# Minibinder variants against CyaY

The target is the iron-sulfur cluster assembly protein CyaY from Thioalkalivibrio sulfidiphilus.

Target sequence: MADISFSLHAEQTLESLLERMSEFDALADLDMDIIDGVLTLEFDDGGKLILNRQEAASQIWLASPEGPAHFGYDADRDAWLNDRTGESLTDTLNRVLSAGCGETIRL

Starting binder sequence: SPPDSPNAIVARTMLARVLYEAGSPGIPLPDLYDENLSAKEAVKLAKEYLEKLPISKKVKETIEKIEKAKTDDEIIDYAIKLLIAVRNQ

Computed backbone of the complex, before any changes:
């Protein structure tokens, strides 16, 4: 598969996630940005959440207080899934964001 | 910070990503996911690994800054910059 298809899809996913996170009052004032395919978010307590495109693996990679997680796209489920556990990127982010801001977040 | 603190975990994760991106098939990656490894110890291991590779001046400069970081927050910030620098070399 051409890397252009993954690159565009991953970038659109990161941009969509940033937009959706910005819609929550609990998250809207946090330091959030995407630079060169790396999405960063800093919680008020200094904790961090980092998502990056990993071209060589065709995955989105998450670094968070829970440790590393690697998500591949599953077309049948229309979801990015953890390659070890099968958990979706959205479910993982909901848990990490909720823990980091102290409020329930459901993207 | 303690090795099990949130930012030590994130720092080690990001440094492992830097090494994955920069690495060579003939040079095995160090285990940066070791739960007993502080962020500063992970920086030392990452630096030792990167120095075995033909790295750019920008990567070298970023390594020097991350070595001087005072907090795990700073280590994470420089690790992100290092990841981008490694991609662009």
């Amino acid at each position: 598969m051409a890397d252009i298809s993954f690159s565009l899809h991953a970038e659109q996913t990161l941009e969509s996630l940033l937009e959706r996170m910005s819609e929550f009052d609990a998250l809207a004032d946090l330091d959030m940005d995407i630079i060169d395919g790396v999405l960063t978010l800093e919680f008020d307590d200094g904790g961090k959440l980092i998502l990056n495109r990993q071209e060589a693996a065709s995955q989105i990679w998450l670094a968070s207080p829970e440790g590393p997680a690697h998500f591949g796209y599953d077309a049948d489920r229309d979801a990015w899934l953890n390659d070890r556990t099968g958990e979706s990127l959205t479910d993982t982010l909901n848990r990490v964001l909720s823990a980091g801001c102290g409020e329930t977040i459901r993207l | 910070s303690p090795p099990d603190s949130p930012n030590a975990i994130v720092a080690r994760t990001m440094l492992a990503r830097v090494l994955y991106e920069a690495g060579s098939p003939g040079i095995p990656l160090p285990d940066l996911y070791d739960e007993n490894l502080s962020a500063k110890e992970a920086v030392k291991l990452a630096k030792e690994y990167l120095e075995k590779l033909p790295i750019s001046k920008k990567v070298k400069e970023t390594i020097e800054k991350i070595e001087k970081a005072k907090t795990d927050d700073e280590i994470i910030d420089y690790a992100i910059k290092l990841l981008i620098a490694v991609r662009n070399q």

All structures and binding outcomes described here are computed predictions, not measurements.

## 1. Y20F+S38T

Binder Y20, in helix 1, rests against target Q54 and W61, while loop residue S38 has no lasting target contact. The predicted effect of Y20F+S38T on binding is slightly negative, and the starting design remains the incumbent. F20 keeps both partners and T38 gains none. Hydrogen bonds shift at binder R17 and R87, but no clear cause emerges.

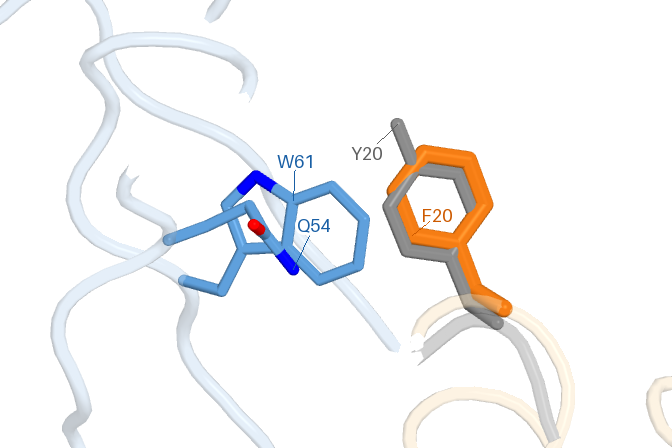
Y20F beside target Q54 and W61, with the old side chain gray, the new one orange and target residues blue. Each close-up shows one of several predicted models, with close polar atoms joined by dashes; some don't hold up in repeat predictions, and the text doesn't count them.

## 2. I80L

Binder I80, in helix 4, lies against target I50. With the incumbent as the baseline, I80L lowers predicted affinity. L80 reaches target T40 as well as I50, but binder L83 loses target N52 and binder R87 loses its hydrogen bond to target D36. Leucine branches farther from the backbone, which may unsettle the seating of this helix.

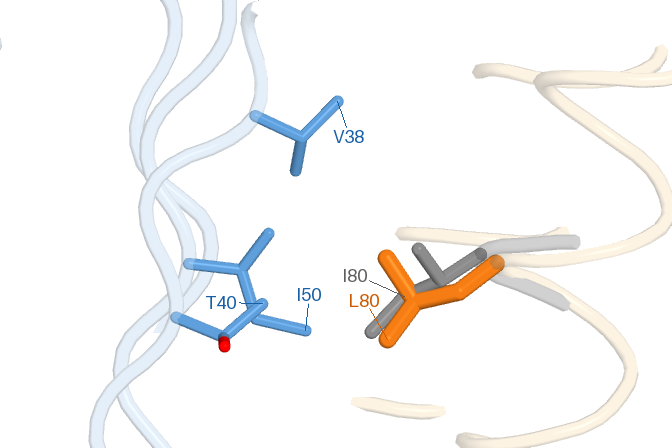
I80L with target V38, T40 and I50.

## 3. Y20F

This mutant removes only the hydroxyl of binder Y20, whose side chain meets target Q54 and W61. Relative to the incumbent, modelled binding is essentially unchanged, and the mutation is not kept. F20 retains both contacts, suggesting that the ring suffices.

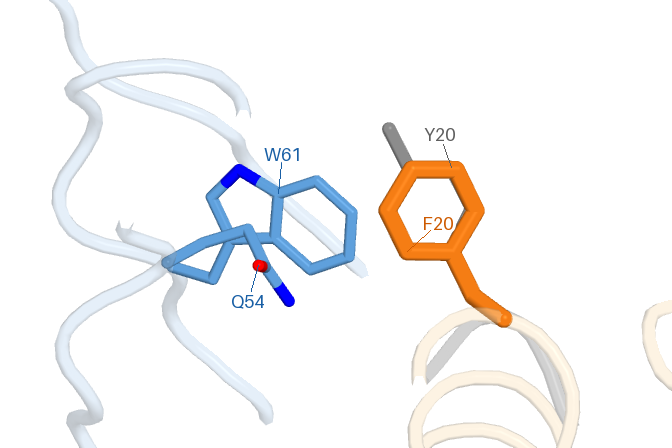
Y20F with target Q54 and W61.

## 4. P6L+M14Y+R17L+R87W

Binder P6 touches target P65, and binder M14 touches target I50 and A63. Binder R17 lies on target W61 and hydrogen-bonds to N52 and the L62 backbone, while binder R87 bonds to the target backbone at D36 and R53. The combination seems to hurt predicted binding severely. No reliable bound arrangement emerges. Added bulk and lost hydrogen bonds are plausible causes, but no single mutation can be blamed.

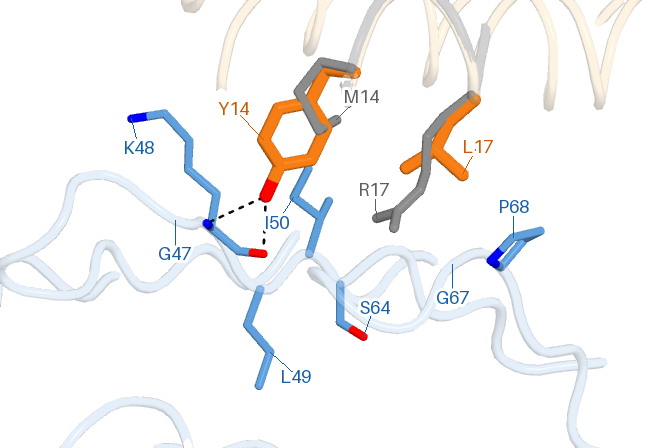
R17L and M14Y near target K48, I50, S64 and P68, with the old binder superimposed on the new pose.

## 5. Y20F+E21K+Y33E+D73S

Binder Y20 contacts target Q54 and W61, and binder E21 hydrogen-bonds to that same Q54. The binder's loop residue Y33 rests on target P68, and its D73, in helix 4, sits near target E42. The set is predicted to stabilize binding and becomes the incumbent.

Binder F20 keeps target W61, K21 has no steady partner, and E33 and S73 only graze the target. Binder N7 gains a hydrogen bond to the target K48 backbone. Removing the negative charge beside target E42 may relieve repulsion, although no mutant isolates D73S.

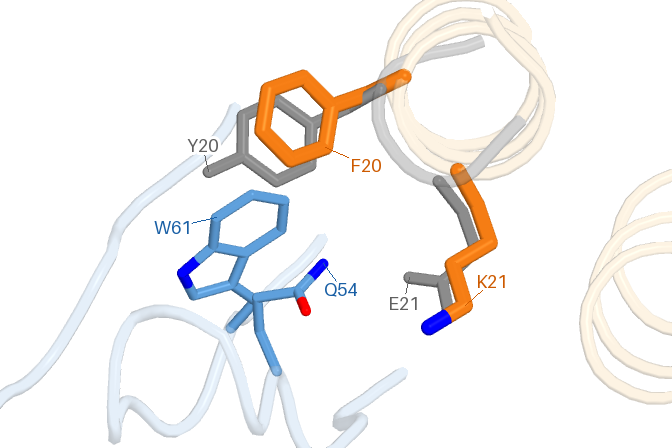
Y20F and E21K with target Q54 and W61.

## 6. N7Q

Binder N7, early in helix 1, hydrogen-bonds to the target backbone at G46 and K48. The computed effect of N7Q on binding is strongly negative. Q7 bonds instead to the backbone of target D45 and merely rests against G46. The extra methylene probably carries the amide past its preferred partners.

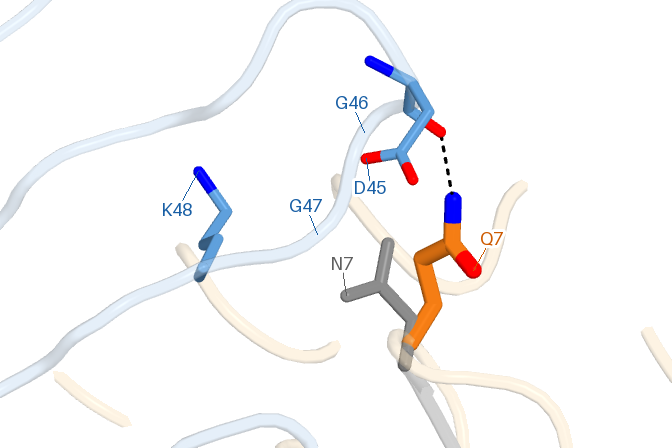
N7Q with target D45, G46, G47 and K48.

## 7. T13I+I84N

Binder T13, in helix 1, contacts target A63 and P68, and binder I84, in helix 4, contacts target D36 and V38. Against the incumbent, T13I+I84N sharply lowers expected affinity. The mutant cannot be placed on the target with confidence. A polar amide may suit target V38 poorly, or isoleucine may crowd helix 1 against the target, but the two effects cannot be separated.

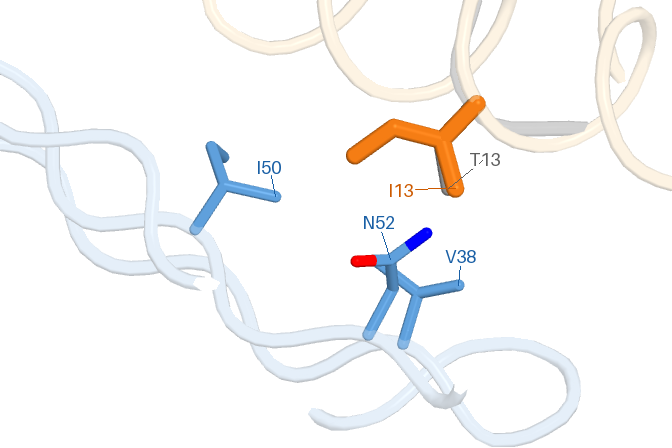
T13I near target V38, I50 and N52, with the old binder overlaid on the new pose.

## 8. P6M+V10D+T13L+R17Y

Binder P6, V10 and T13 together cover target A63, S64, P65 and P68, while binder R17 hydrogen-bonds to target N52 and the backbone of W61 and L62. Relative to the incumbent, predicted binding deteriorates greatly. The pose is too uncertain to assign contacts. Burying a charge at binder position 10 could be costly, though the other mutations may contribute.

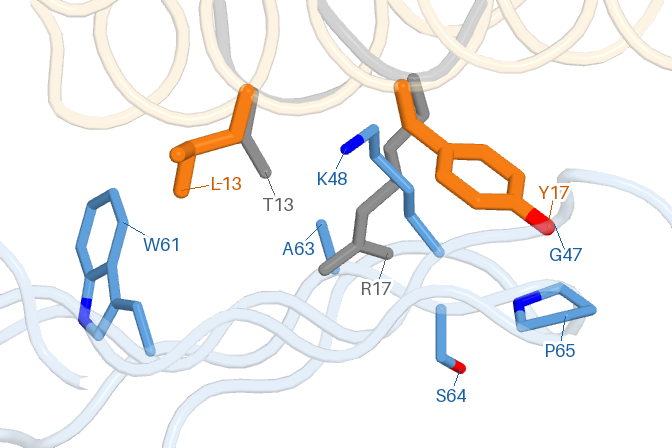
R17Y and T13L near target K48, W61, A63 and P65, with the old binder superimposed on the new pose.

## 9. G23R

Binder G23 sits in a loop without a regular target partner. G23R seems not to matter for modelled binding and is not kept. R23 also finds no partner, which probably explains the tolerance for its size and charge.

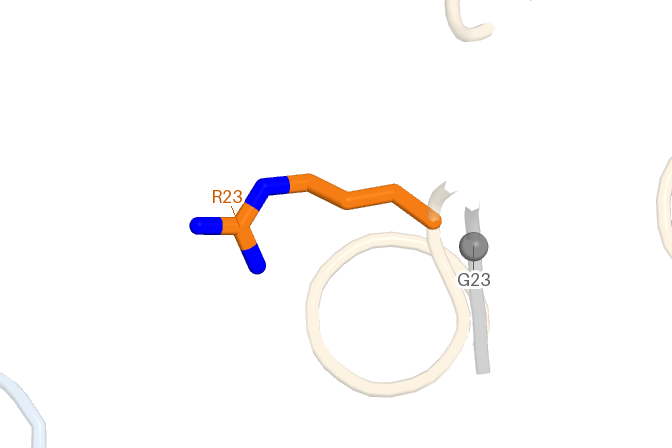
G23R, with no target residue near enough to draw.

## 10. R17Q

Besides its hydrogen bonds to target N52 and the nearby backbone, binder R17 lies along target W61, L62 and A63. R17Q is predicted to be stabilizing for binding and joins the incumbent. Q17 gives up the backbone bonds but keeps the N52 bond and W61 contact. Binder F20 regains target Q54, binder E33 settles on target P68, and binder R87 bonds to target N52. A smaller, neutral side chain may let the surrounding interface close more comfortably.

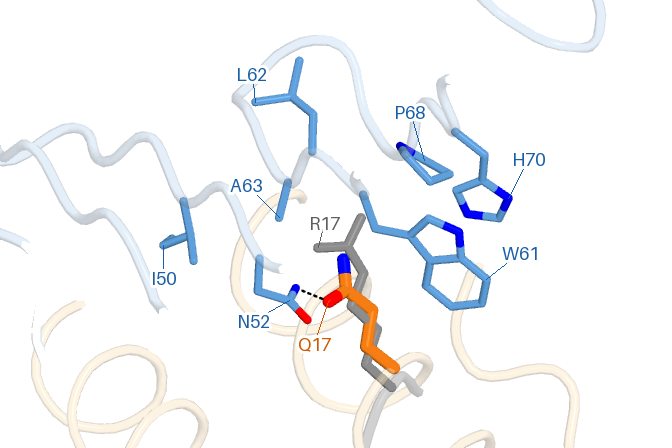
R17Q with target residues including N52, W61, L62 and A63.

## 11. Q17N

Binder Q17 hydrogen-bonds to target N52 and touches target W61. The predicted effect of Q17N is neutral, so glutamine stays. The shorter N17 keeps the W61 contact but loses the N52 bond, as does binder R87. A new salt bridge between binder K21 and target E55 may offset these losses.

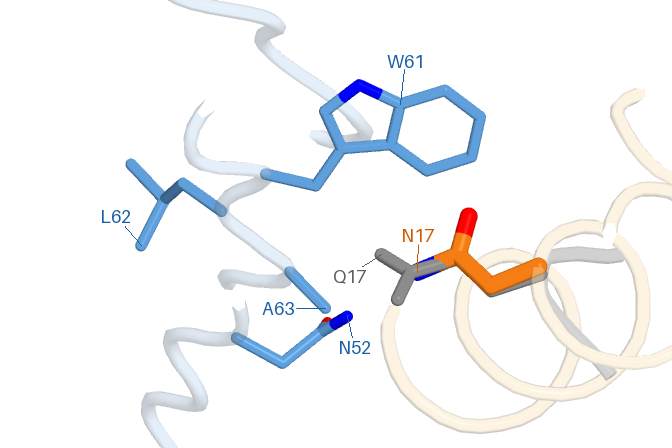
Q17N with target N52, W61, L62 and A63.

## 12. K21P

Binder K21, late in helix 1, only brushes target Q54 and E55 in the incumbent. From that baseline, K21P probably lowers predicted affinity and is dropped. P21 just skims Q54, and binder E33 loses target P68. Proline lacks a backbone amide hydrogen and may distort the end of the helix.

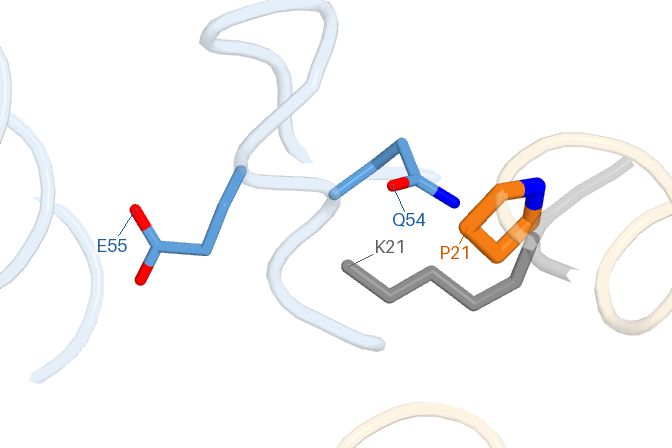
K21P with target Q54 and E55.

## 13. T13L

Binder T13 sits against target A63 and P68. With T13L, computed binding stays about the same, and the incumbent stands. L13 keeps both partners and adds target G67, so there appears to be room for a larger nonpolar side chain. Contacts gained and lost elsewhere may cancel.

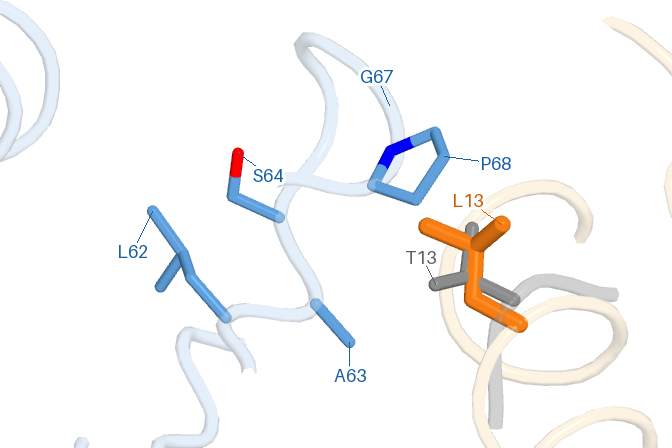
T13L with target residues including A63, G67 and P68.

## 14. T13A+I80V

Both mutations shrink binder side chains: T13, which faces target A63 and P68, and I80, which faces target I50. The pair seems to help predicted binding slightly and is carried forward. A13 keeps its partners, and V80 touches target V38, T40 and I50. Binder V10 gains target K48 and A63, and binder I76 gains target I50. Smaller side chains may let both helices sit closer to the target's strands, although neither mutation is tested alone.

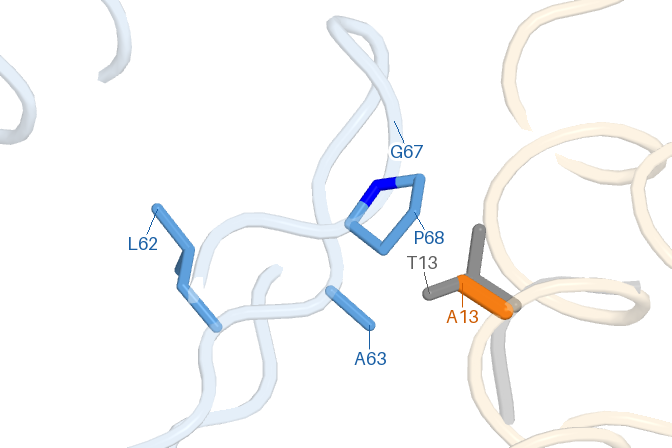
T13A with target L62, A63, G67 and P68.

## 15. V10Y+Q17T+F20Y+I84L

Binder V10 nestles among target K48, A63, S64 and P65. Binder Q17 and F20 together engage target N52, Q54 and W61, and binder I84 meets target D36 and V38. The set is predicted to be strongly destabilizing for binding. No dependable pose results. Tyrosine may be too large for the space V10 occupies, but the cause remains unresolved.

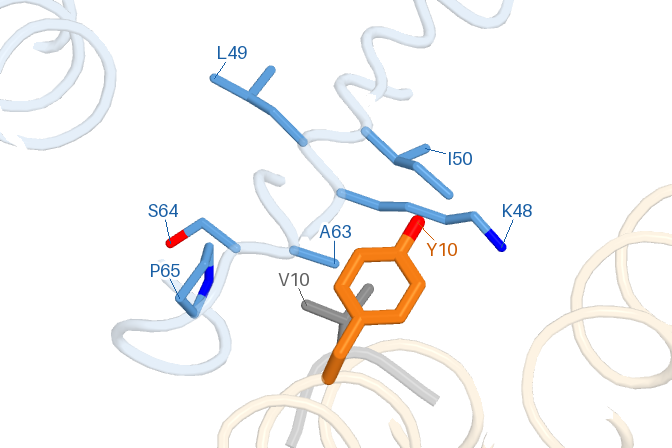
V10Y with target residues including K48, I50, A63 and P65.

## 16. Q17N

Binder Q17, now alongside A13 and V80, still bonds to target N52 and touches target W61. The predicted effect of Q17N is slightly positive, and this mutant becomes the incumbent. N17 keeps the W61 contact and hydrogen-bonds to target N52 and Q54, although binder R87 loses its N52 bond. Binder F20 gains target A56 and A57, and binder K21 forms a salt bridge with target E55. The same mutation is neutral in mutant 11, so T13A+I80V may bring the shorter amide within reach of its partners.

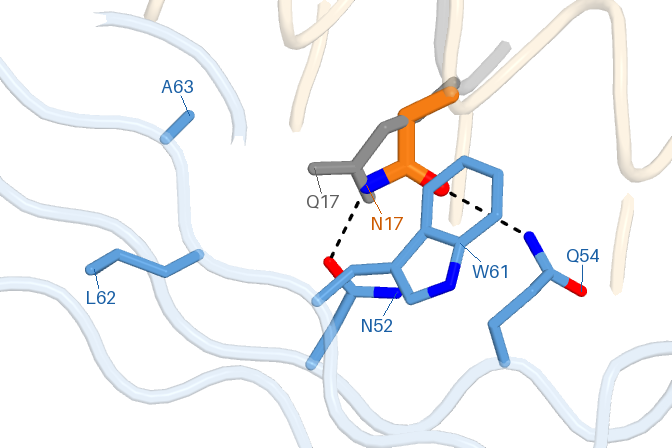
Q17N with target N52, Q54, W61, L62 and A63.

## The resulting design and what CyaY favors

The best design overall is mutant 16, which carries T13A+R17N+Y20F+E21K+Y33E+D73S+I80V. It is predicted to bind far better than the starting design, with a confidently modelled interface.

Final binder sequence: SPPDSPNAIVARAMLANVLFKAGSPGIPLPDLEDENLSAKEAVKLAKEYLEKLPISKKVKETIEKIEKAKTDSEIIDYAVKLLIAVRNQ

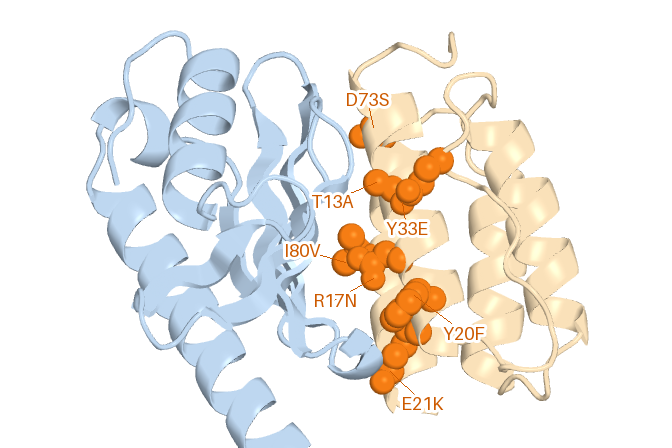
The final complex, with the target pale blue, the binder pale orange and side chains that differ from the start as orange spheres.

On binder helix 1, the predictions favor asparagine at position 7, bonded to the target G46 backbone, and a neutral amide at 17 beside target N52 and W61. Binder V10 and M14 supply nonpolar packing around target A63, though neither is varied alone. Position 13 accepts alanine, threonine or leucine. Position 20 presents an aromatic ring to target W61 and needs no hydroxyl, and lysine at 21 can pair with target E55.

On binder helix 4, the predictions favor a β-branched side chain, valine or isoleucine, at position 80 over target I50, flanked by nonpolar binder I76 and I84. The best design also has a neutral serine at 73 and aspartate at 77, both engaging target K48.

The predictions argue against lengthening binder N7, against leucine at 80 and probably against proline at 21. Charge or bulk at 10, a polar residue at 84 and an acid near target E42 are also suspect, but that evidence comes only from combined mutations.